# Shaping a nanobody against a grass thioesterase domain

A leucine sits in a surface loop of the target, a thioesterase domain-containing protein from the grasses (Poaceae), just ahead of a glycine and an aspartate.

Target sequence: MAAKKPSAIDMAELDPVLHGVGFEMQEVSPSLLSGRLPVTERCCQPFKVLHGGVSALVAEGLASMGAHMASGYRRVAGVHLAINHFRSAALGDVVLARAVPVHLGRSTQVWEVKLWKMDPSEEGKKGPQISESRVTLLCNLPVPDNLHHAGDALKKYAAAPATSTPTSKL

Starting nanobody: QLQLVESGGGLVQAGGSLRLSCTASGSVVVMGWFRQGPGKEREFVASINVAVGSTYYADSVKGRFTISRDNAKNTLYLQMNSLKSEDTAVYYCAARALRTVYTGKYHWGKGTRVTVSS

Modelled complex:
């Protein structure tokens, strides 16, 4: 029961593009990001199914945030996204997303992002997988002096698992 | 506010059939049925995505129950065949409204009782 409430995270502050498609963050840390996307009309192609490009947008966004945190909030840049679409999600479905690191190198990171259709039987339960993706990012790029604040919104919501997490607060 | 009105419940002998109906007062994107038996938690029975017609069933009812929808009447049906005593429950209509940006949550009807006698 320790999941963060979606309404407690200001998506417009955190990622205006993901906010624009209606994505809601749940878990935010350098080792795990998750959230949900209600499939509304703005997310759909003309046949009332989730636009494959929206799935890719979610994958890129989650991976970029994850890489930013995992690099110690240094600048990152996406260089490759590969996505396989297995199944459709339709208007009225909810999509669950989960991003985890696959490789955390000094200059490069690879993140895995998977999306599922939420099972209609239970809120938060994963149903069939709709896509999988790999995102490669360059990391530890220098941050210009005037942009040191760029990660501040993400720091606000990120769990602090790696640098100072007290074990007694679990 | 979305209203859901169920009908069609009643007493039926084991092996028999019954058809439940649920009419929605507004636009919906998903409709379905849940049920709650005596002393049990509410459980999923079946759902249909209104936009594309995809259907989903709990394992306990597959092959015996059929969910369908009349779009013109905004009405959901559950055809229940080969009924068993284990199917005795209050059956609730559930729906997700079209106009909600996001809920992930169902709106609920008041329920209709189904009793399957031996």
């Amino acid at each position: 029961m320790a999941a963060k409430k979606p309404s407690a995270i200001d998506m417009a502050e955190l990622d205006p593009v993901l906010h624009g498609v209606g994505f809601e963050m749940q878990e935010v840390s350098p080792s795990l990001l998750s959230g949900r996307l209600p499939v509304t009309e703005r997310c759909c192609q003309p046949f009332k199914v989730l636009h494959g490009g929206v799935s890719a947008l979610v994958a890129e966004g989650l991976a970029s945030m994850g890489a930013h945190m995992a690099s110690g909030y240094r600048r990152v840049a996406g260089v490759h996204l590969a996505i396989n679409h297995f199944r459709s999600a339709a208007l009225g479905d909810v999509v669950l997303a989960r991003a985890v690191p696959v490789h955390l190198g000094r200059s490069t990171q690879v993140w895995e992002v998977k999306l599922w259709k939420m099972d209609p039987s239970e809120e938060g339960k994963k149903g069939p997988q709709i896509s999988e993706s790999r995102v490669t990012l360059l990391c530890n790029l220098p941050v210009p002096d005037n942009l040191h604040h760029a990660g501040d919104a993400l720091k606000k919501y990120a769990a602090a698992p790696a640098t100072s997490t007290p074990t007694s607060k679990l | 506010q979305l209203q859901l009105v169920e009908s069609g419940g009643g007493l039926v002998q084991a092996g028999g059939s019954l058809r439940l109906s649920c009419t929605a007062s507004g636009s919906v994107v998903v409709m379905g049925w849940f049920r709650q038996g005596p002393g049990k938690e509410r459980e999923f029975v079946a759902s249909i995505n209104v936009a594309v017609g995809s259907t989903y069933y709990a394992d306990s009812v597959k092959g015996r129950f059929t969910i369908s929808r009349d779009n013109a009447k905004n009405t959901l049906y559950l055809q229940m065949n080969s009924l068993k005593s284990e199917d005795t429950a209050v059956y609730y209509c559930a729906a997700r409204a079209l106009r909600t940006v996001y809920t992930g949550k169902y709106h609920w009807g008041k329920g209709t009782r189904v009793t399957v006698s031996s």

Numbering is sequential along each chain, not by antibody convention. Initially, binder V29 lies against that leucine, target L91, and joins V30 against target G92. Binder N49 hydrogen-bonds to the target's L91 backbone and D93, while V52 meets target A90. Binder F44 and Y56 rest on target P120, with F44 also reaching S121.

All structures and outcomes here come from prediction, with nothing measured in an experiment. Each variant changes the binder, starting from the best design so far, and is compared with that design.

## Variant 1

Problem: What does R99T, in CDR3, do?

Solution: It ranks about the same and is not kept. Neither arginine nor threonine makes lasting contact with the target.

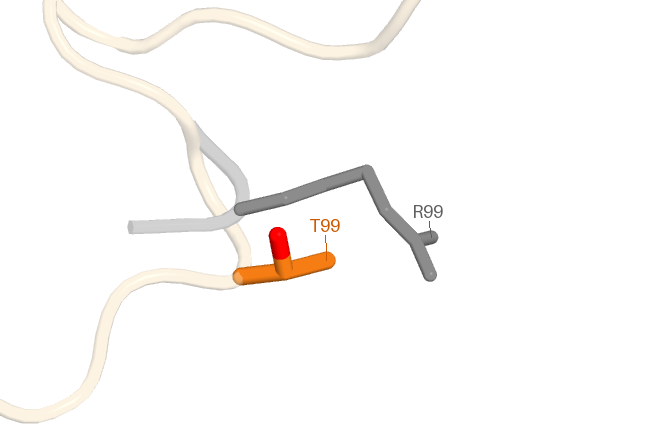
R99T, with the old side chain gray and the new one orange; target residues, blue in other close-ups, are too distant to draw. Each close-up shows one of several predicted models, with close polar atoms joined by dashes; the text counts only contacts that most of the models share.

## Variant 2

Problem: How do S47W, A51V and Y102P fare together?

Solution: They rank far better, and all are carried forward. Three glancing contacts become packing contacts: W47 on target P120, V51 on target K48, and P102 on target T40, where tyrosine only grazed E24 and P38. Binder L98 also gains target L91. Closer nonpolar fit probably helps, though no single change can be credited.

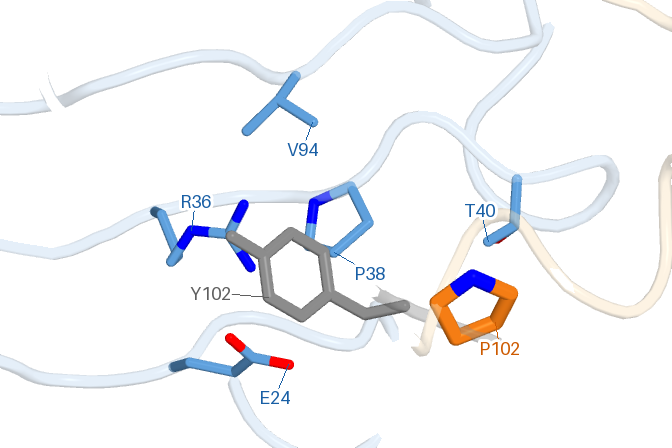
Y102P with target E24, P38 and T40.

## Variant 3

Problem: What follows from V29D, in CDR1?

Solution: The calculation strongly disfavors it. Valine lies against target L91 and G92, whereas aspartate yields no reliable pose, plausibly because burying a charge there is costly.

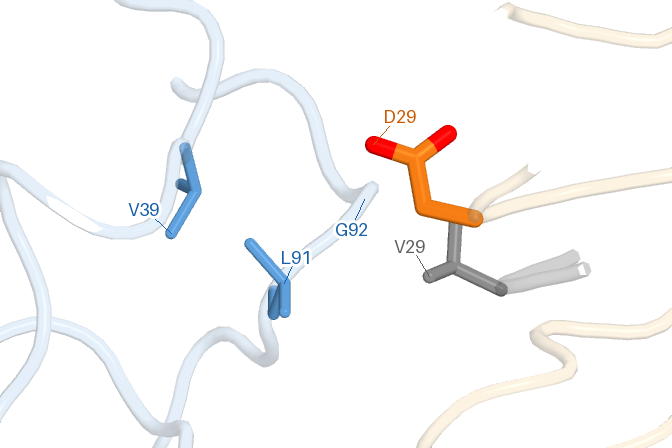
V29D with target V39, L91 and G92.

## Variant 4

Problem: How does V101I, in CDR3, rank?

Solution: It ranks better and is kept. Valine touches target T40 and G92; isoleucine touches L91 and G92. The extra carbon may help it reach the hydrophobic leucine.

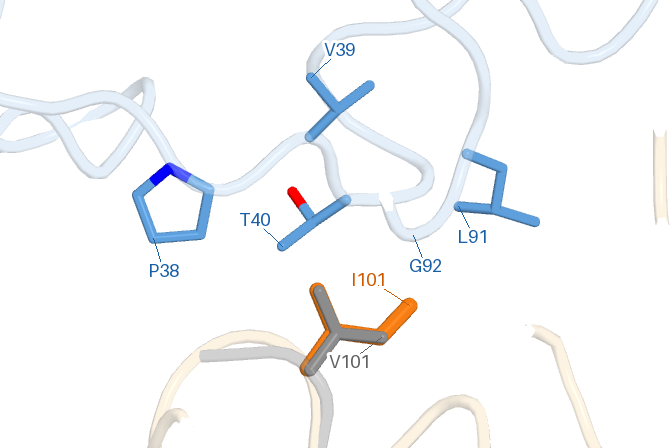
V101I with target T40, L91 and G92.

## Variant 5

Problem: What happens with W47Q, N49Y and P102Y?

Solution: The set ranks far worse, with no dependable pose. It replaces the residues that pack against target P120 and T40 and hydrogen-bond to L91 and D93. Any of these losses could matter.

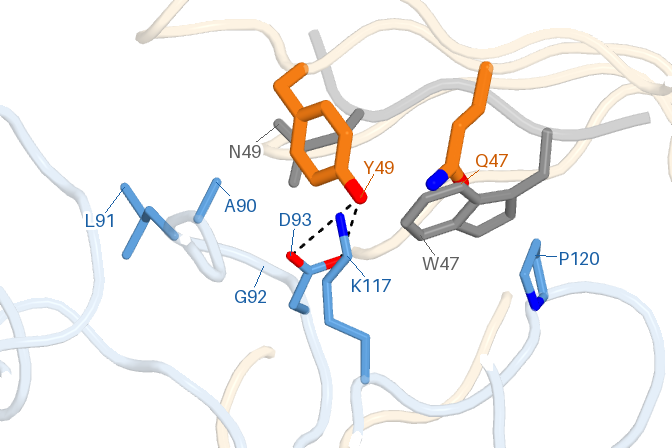
N49Y and W47Q with target L91, D93 and P120.

## Variant 6

Problem: How does N49Y fare alongside W47M and L98V?

Solution: The combination is computed to be highly unfavorable and cannot be placed confidently. Like variant 5, it gives up both W47 and N49, and it also shortens L98, which lies against target E41 and L91.

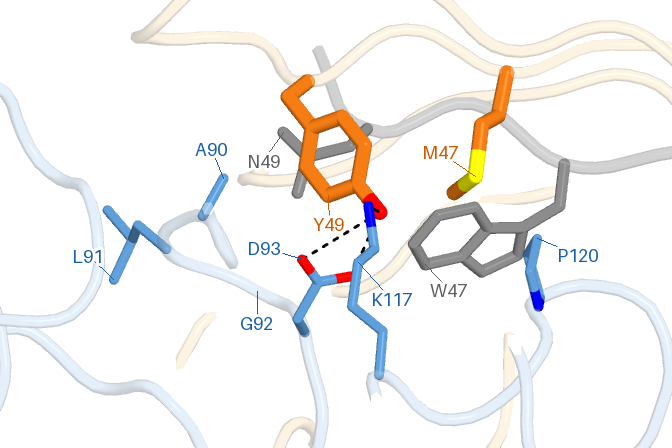
N49Y and W47M with target L91, D93 and P120.

## Variant 7

Problem: What does Y56N, just after CDR2, do?

Solution: It ranks far worse, and the pose becomes uncertain. Tyrosine covers target D119 and P120, a surface that small, polar asparagine probably cannot span.

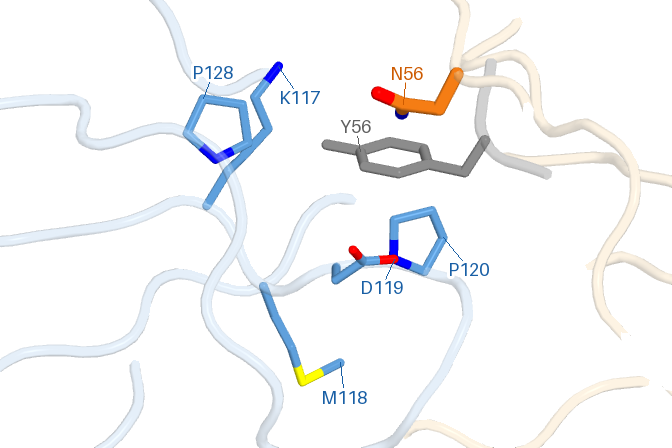
Y56N with target D119 and P120.

## Variant 8

Problem: What comes of V30I, V52Y and Y56F?

Solution: They are strongly disfavored, with no trustworthy pose. The original valines meet target G92 and A90, where larger groups may crowd the backbone. Losing the tyrosine hydroxyl at position 56 could also contribute.

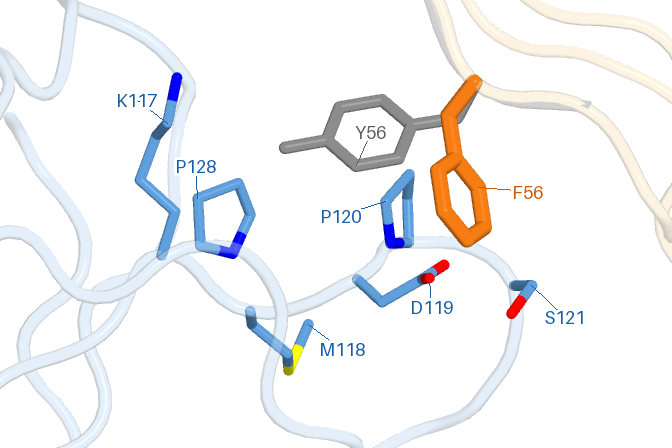
Y56F, laid onto the earlier pose, with target D119 and P120.

## Variant 9

Problem: How do V29W, W47I and Y56L rank?

Solution: They rank far worse and leave the pose unresolved. Bulk is added beside target L91 while two aromatic side chains leave target P120, and these effects cannot be separated.

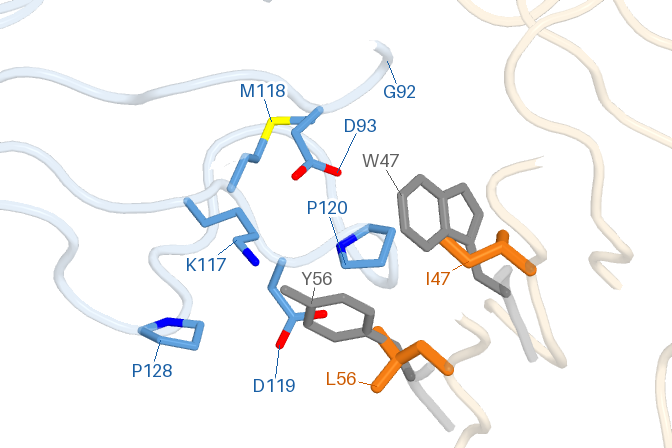
Y56L and W47I with target D119 and P120.

## Variant 10

Problem: What is the effect of V29Y alone?

Solution: It is computed to be very unfavorable. Tyrosine touches target G92 as well as valine's partner L91, but the binder moves: L98 loses target E41 and L91, and Y56 loses target D119. The ring seems to fit only at the expense of other contacts.

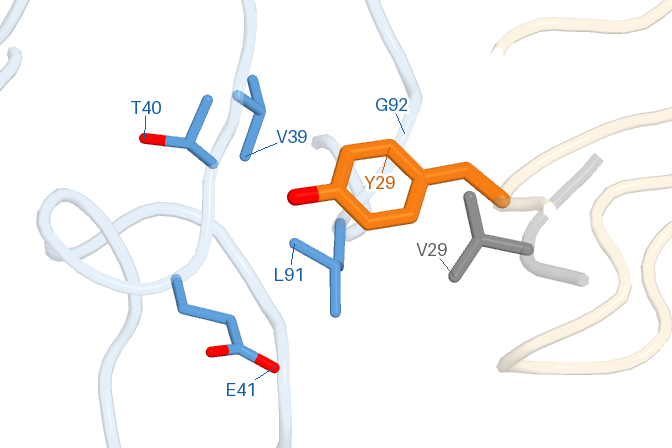
V29Y with target E41, L91 and G92.

## Variant 11

Problem: What do V51I, L98I and I101L do together?

Solution: They rank far worse. Position 51 keeps target K48, position 98 keeps target E41 but loses L91, and position 101 adds target T40. Binder V29 gains target G92. The lost leucine contact may matter, but these modest differences do not explain so large a drop.

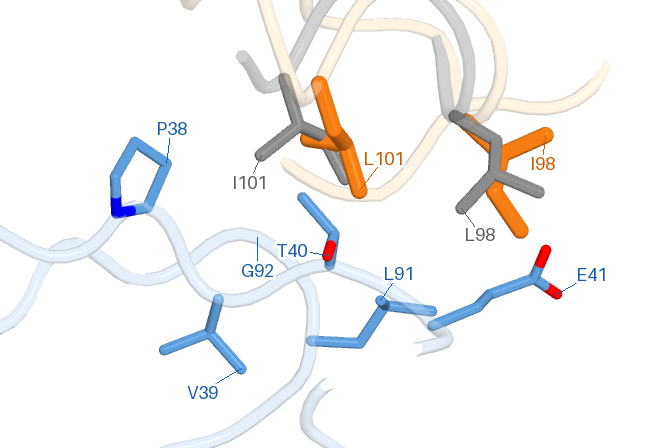
I101L and L98I with target T40, E41 and L91.

## Variant 12

Problem: How does N49E, in CDR2, fare?

Solution: The calculation heavily disfavors it. Asparagine's hydrogen bonds to target L91 and D93 vanish. Glutamate lies against target A90 and D93 and forms a salt bridge with K117, but brings its negative charge close to that of D93. Binder Y56 also loses target D119. These costs apparently outweigh the bridge and new contacts from binder V29, R96 and I101.

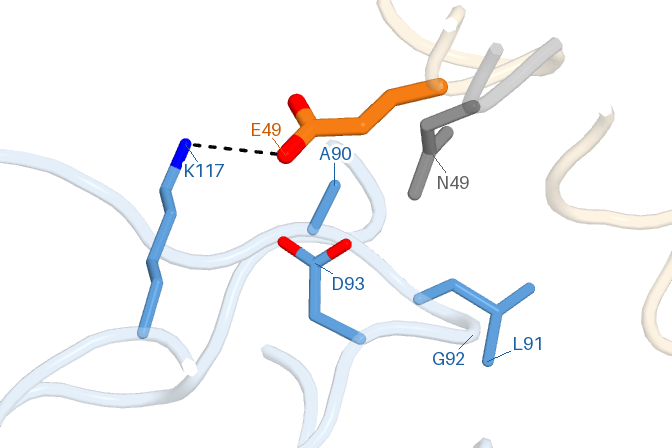
N49E with target L91, D93 and K117.

## Variant 13

Problem: What results from V30F, L98A and I101L?

Solution: The variant ranks far worse and has no reliable placement. Phenylalanine may crowd target G92, alanine is probably too short to span target E41 and L91, and leucine reshapes another contact with L91 and G92.

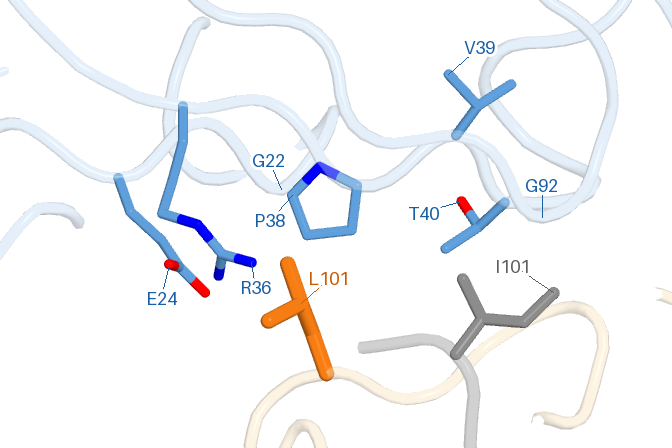
I101L, laid onto the earlier pose, with target P38, T40 and G92.

## Variant 14

Problem: How does L98R fare with the reversions W47S and I101V?

Solution: The set is strongly disfavored. In a shifted pose, arginine forms a salt bridge with target E41 but leaves L91 and approaches the positive K48. Binder S47 only grazes target P120, and V101 meets target T40 instead of L91 and G92. The new charge pair seemingly cannot repay the lost packing.

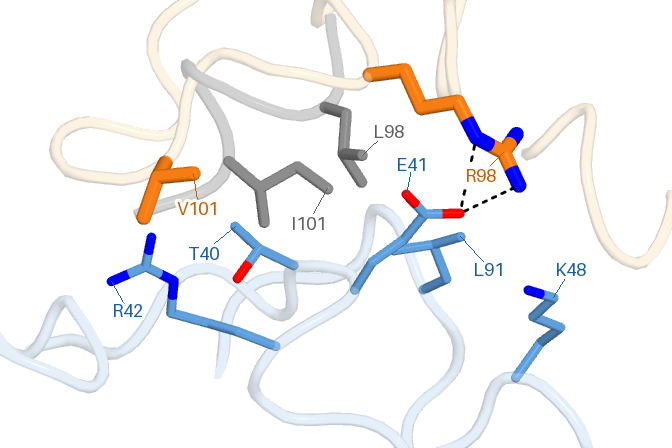
I101V and L98R, with the old binder laid onto the new pose, beside target T40, E41, K48 and L91.

## Variant 15

Problem: What does N49L do?

Solution: It ranks far worse, without a dependable pose. Leucine is close to asparagine in size, but its side chain cannot hydrogen-bond to target L91 or D93. Together with N49E, this suggests that those bonds matter.

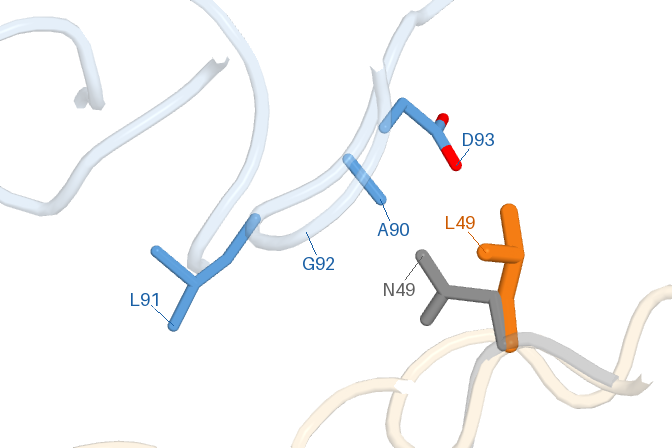
N49L, laid onto the earlier pose, with target L91 and D93.

## Variant 16

Problem: What happens with W47T, Y56L and L98H?

Solution: They are computed to be highly unfavorable. Threonine and leucine still reach target P120, and histidine hydrogen-bonds to target E41. However, the pose moves, binder F44 loses target P120, and neither position 98 nor 101 still contacts target L91. Both packing patches appear to suffer.

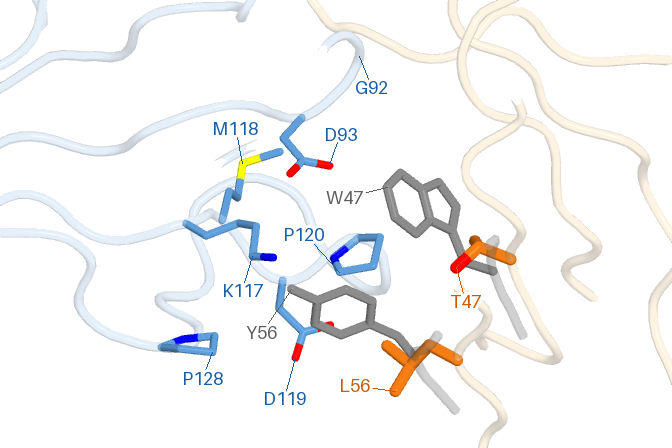
Y56L and W47T with target D119 and P120.

## Variant 17

Problem: How do V29S, W47Y and L98Y rank?

Solution: They rank far worse, and no pose is predicted with confidence. Two aliphatic partners of target L91 are replaced and the ring on target P120 shrinks, so the cause remains open.

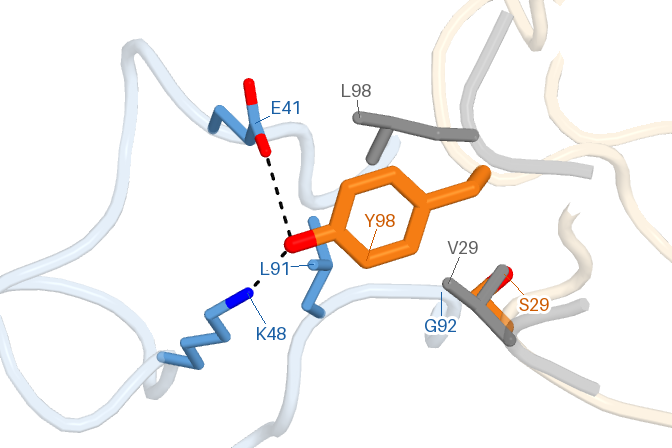
L98Y and V29S with target E41, L91 and G92.

## Variant 18

Problem: What comes of V50G in CDR2, with A97T and T100S in CDR3?

Solution: The calculation favors them, and all are kept. None of these positions steadily touches the target before or after, so contacts do not explain the gain.

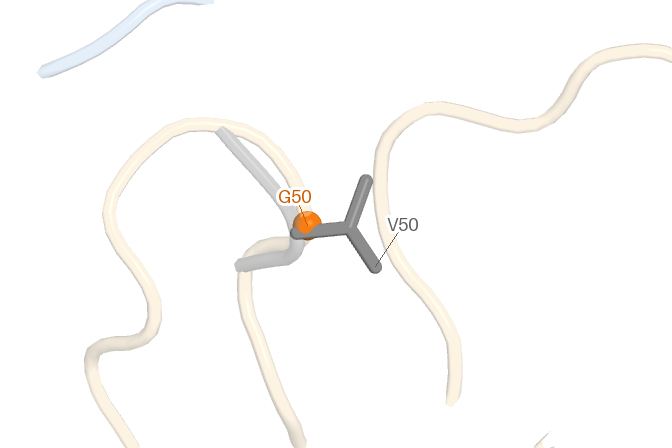
V50G, with no target residue near enough to draw.

## What this target wants

Variant 18 is the best design overall, ranking far better than the start, with a confidently predicted interface. It carries S47W, V50G, A51V, A97T, T100S, V101I and Y102P.

Final sequence: QLQLVESGGGLVQAGGSLRLSCTASGSVVVMGWFRQGPGKEREFVAWINGVVGSTYYADSVKGRFTISRDNAKNTLYLQMNSLKSEDTAVYYCAARTLRSIPTGKYHWGKGTRVTVSS

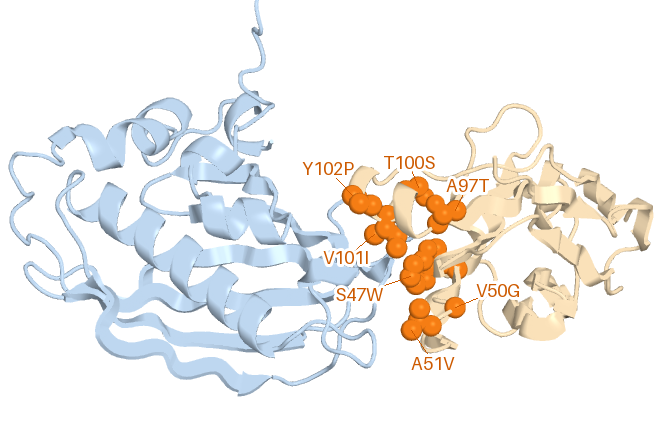
The final complex, with the target pale blue, the binder pale orange and side chains that differ from the start as orange spheres.

The predictions favor aliphatic side chains around target L91 and G92, supplied by binder V29, V30, L98 and I101. Single changes support valine over aspartate or tyrosine at 29, and isoleucine over valine at 101. At 49 they favor neutral asparagine, which hydrogen-bonds to the target's L91 backbone and D93.

Around target P120, the favored binder presents aromatic F44, W47 and Y56, though only Y56 is tested alone. Compact V51, V52 and P102 complete the interface against target K48, A90 and T40, with their individual contributions unresolved.

The calculations advise against acids at 29 or 49, a large ring at 29, leucine at 49 and a small polar residue at 56. They also disfavor the variants that gain a salt bridge while approaching a like charge and giving up existing packing or hydrogen bonds.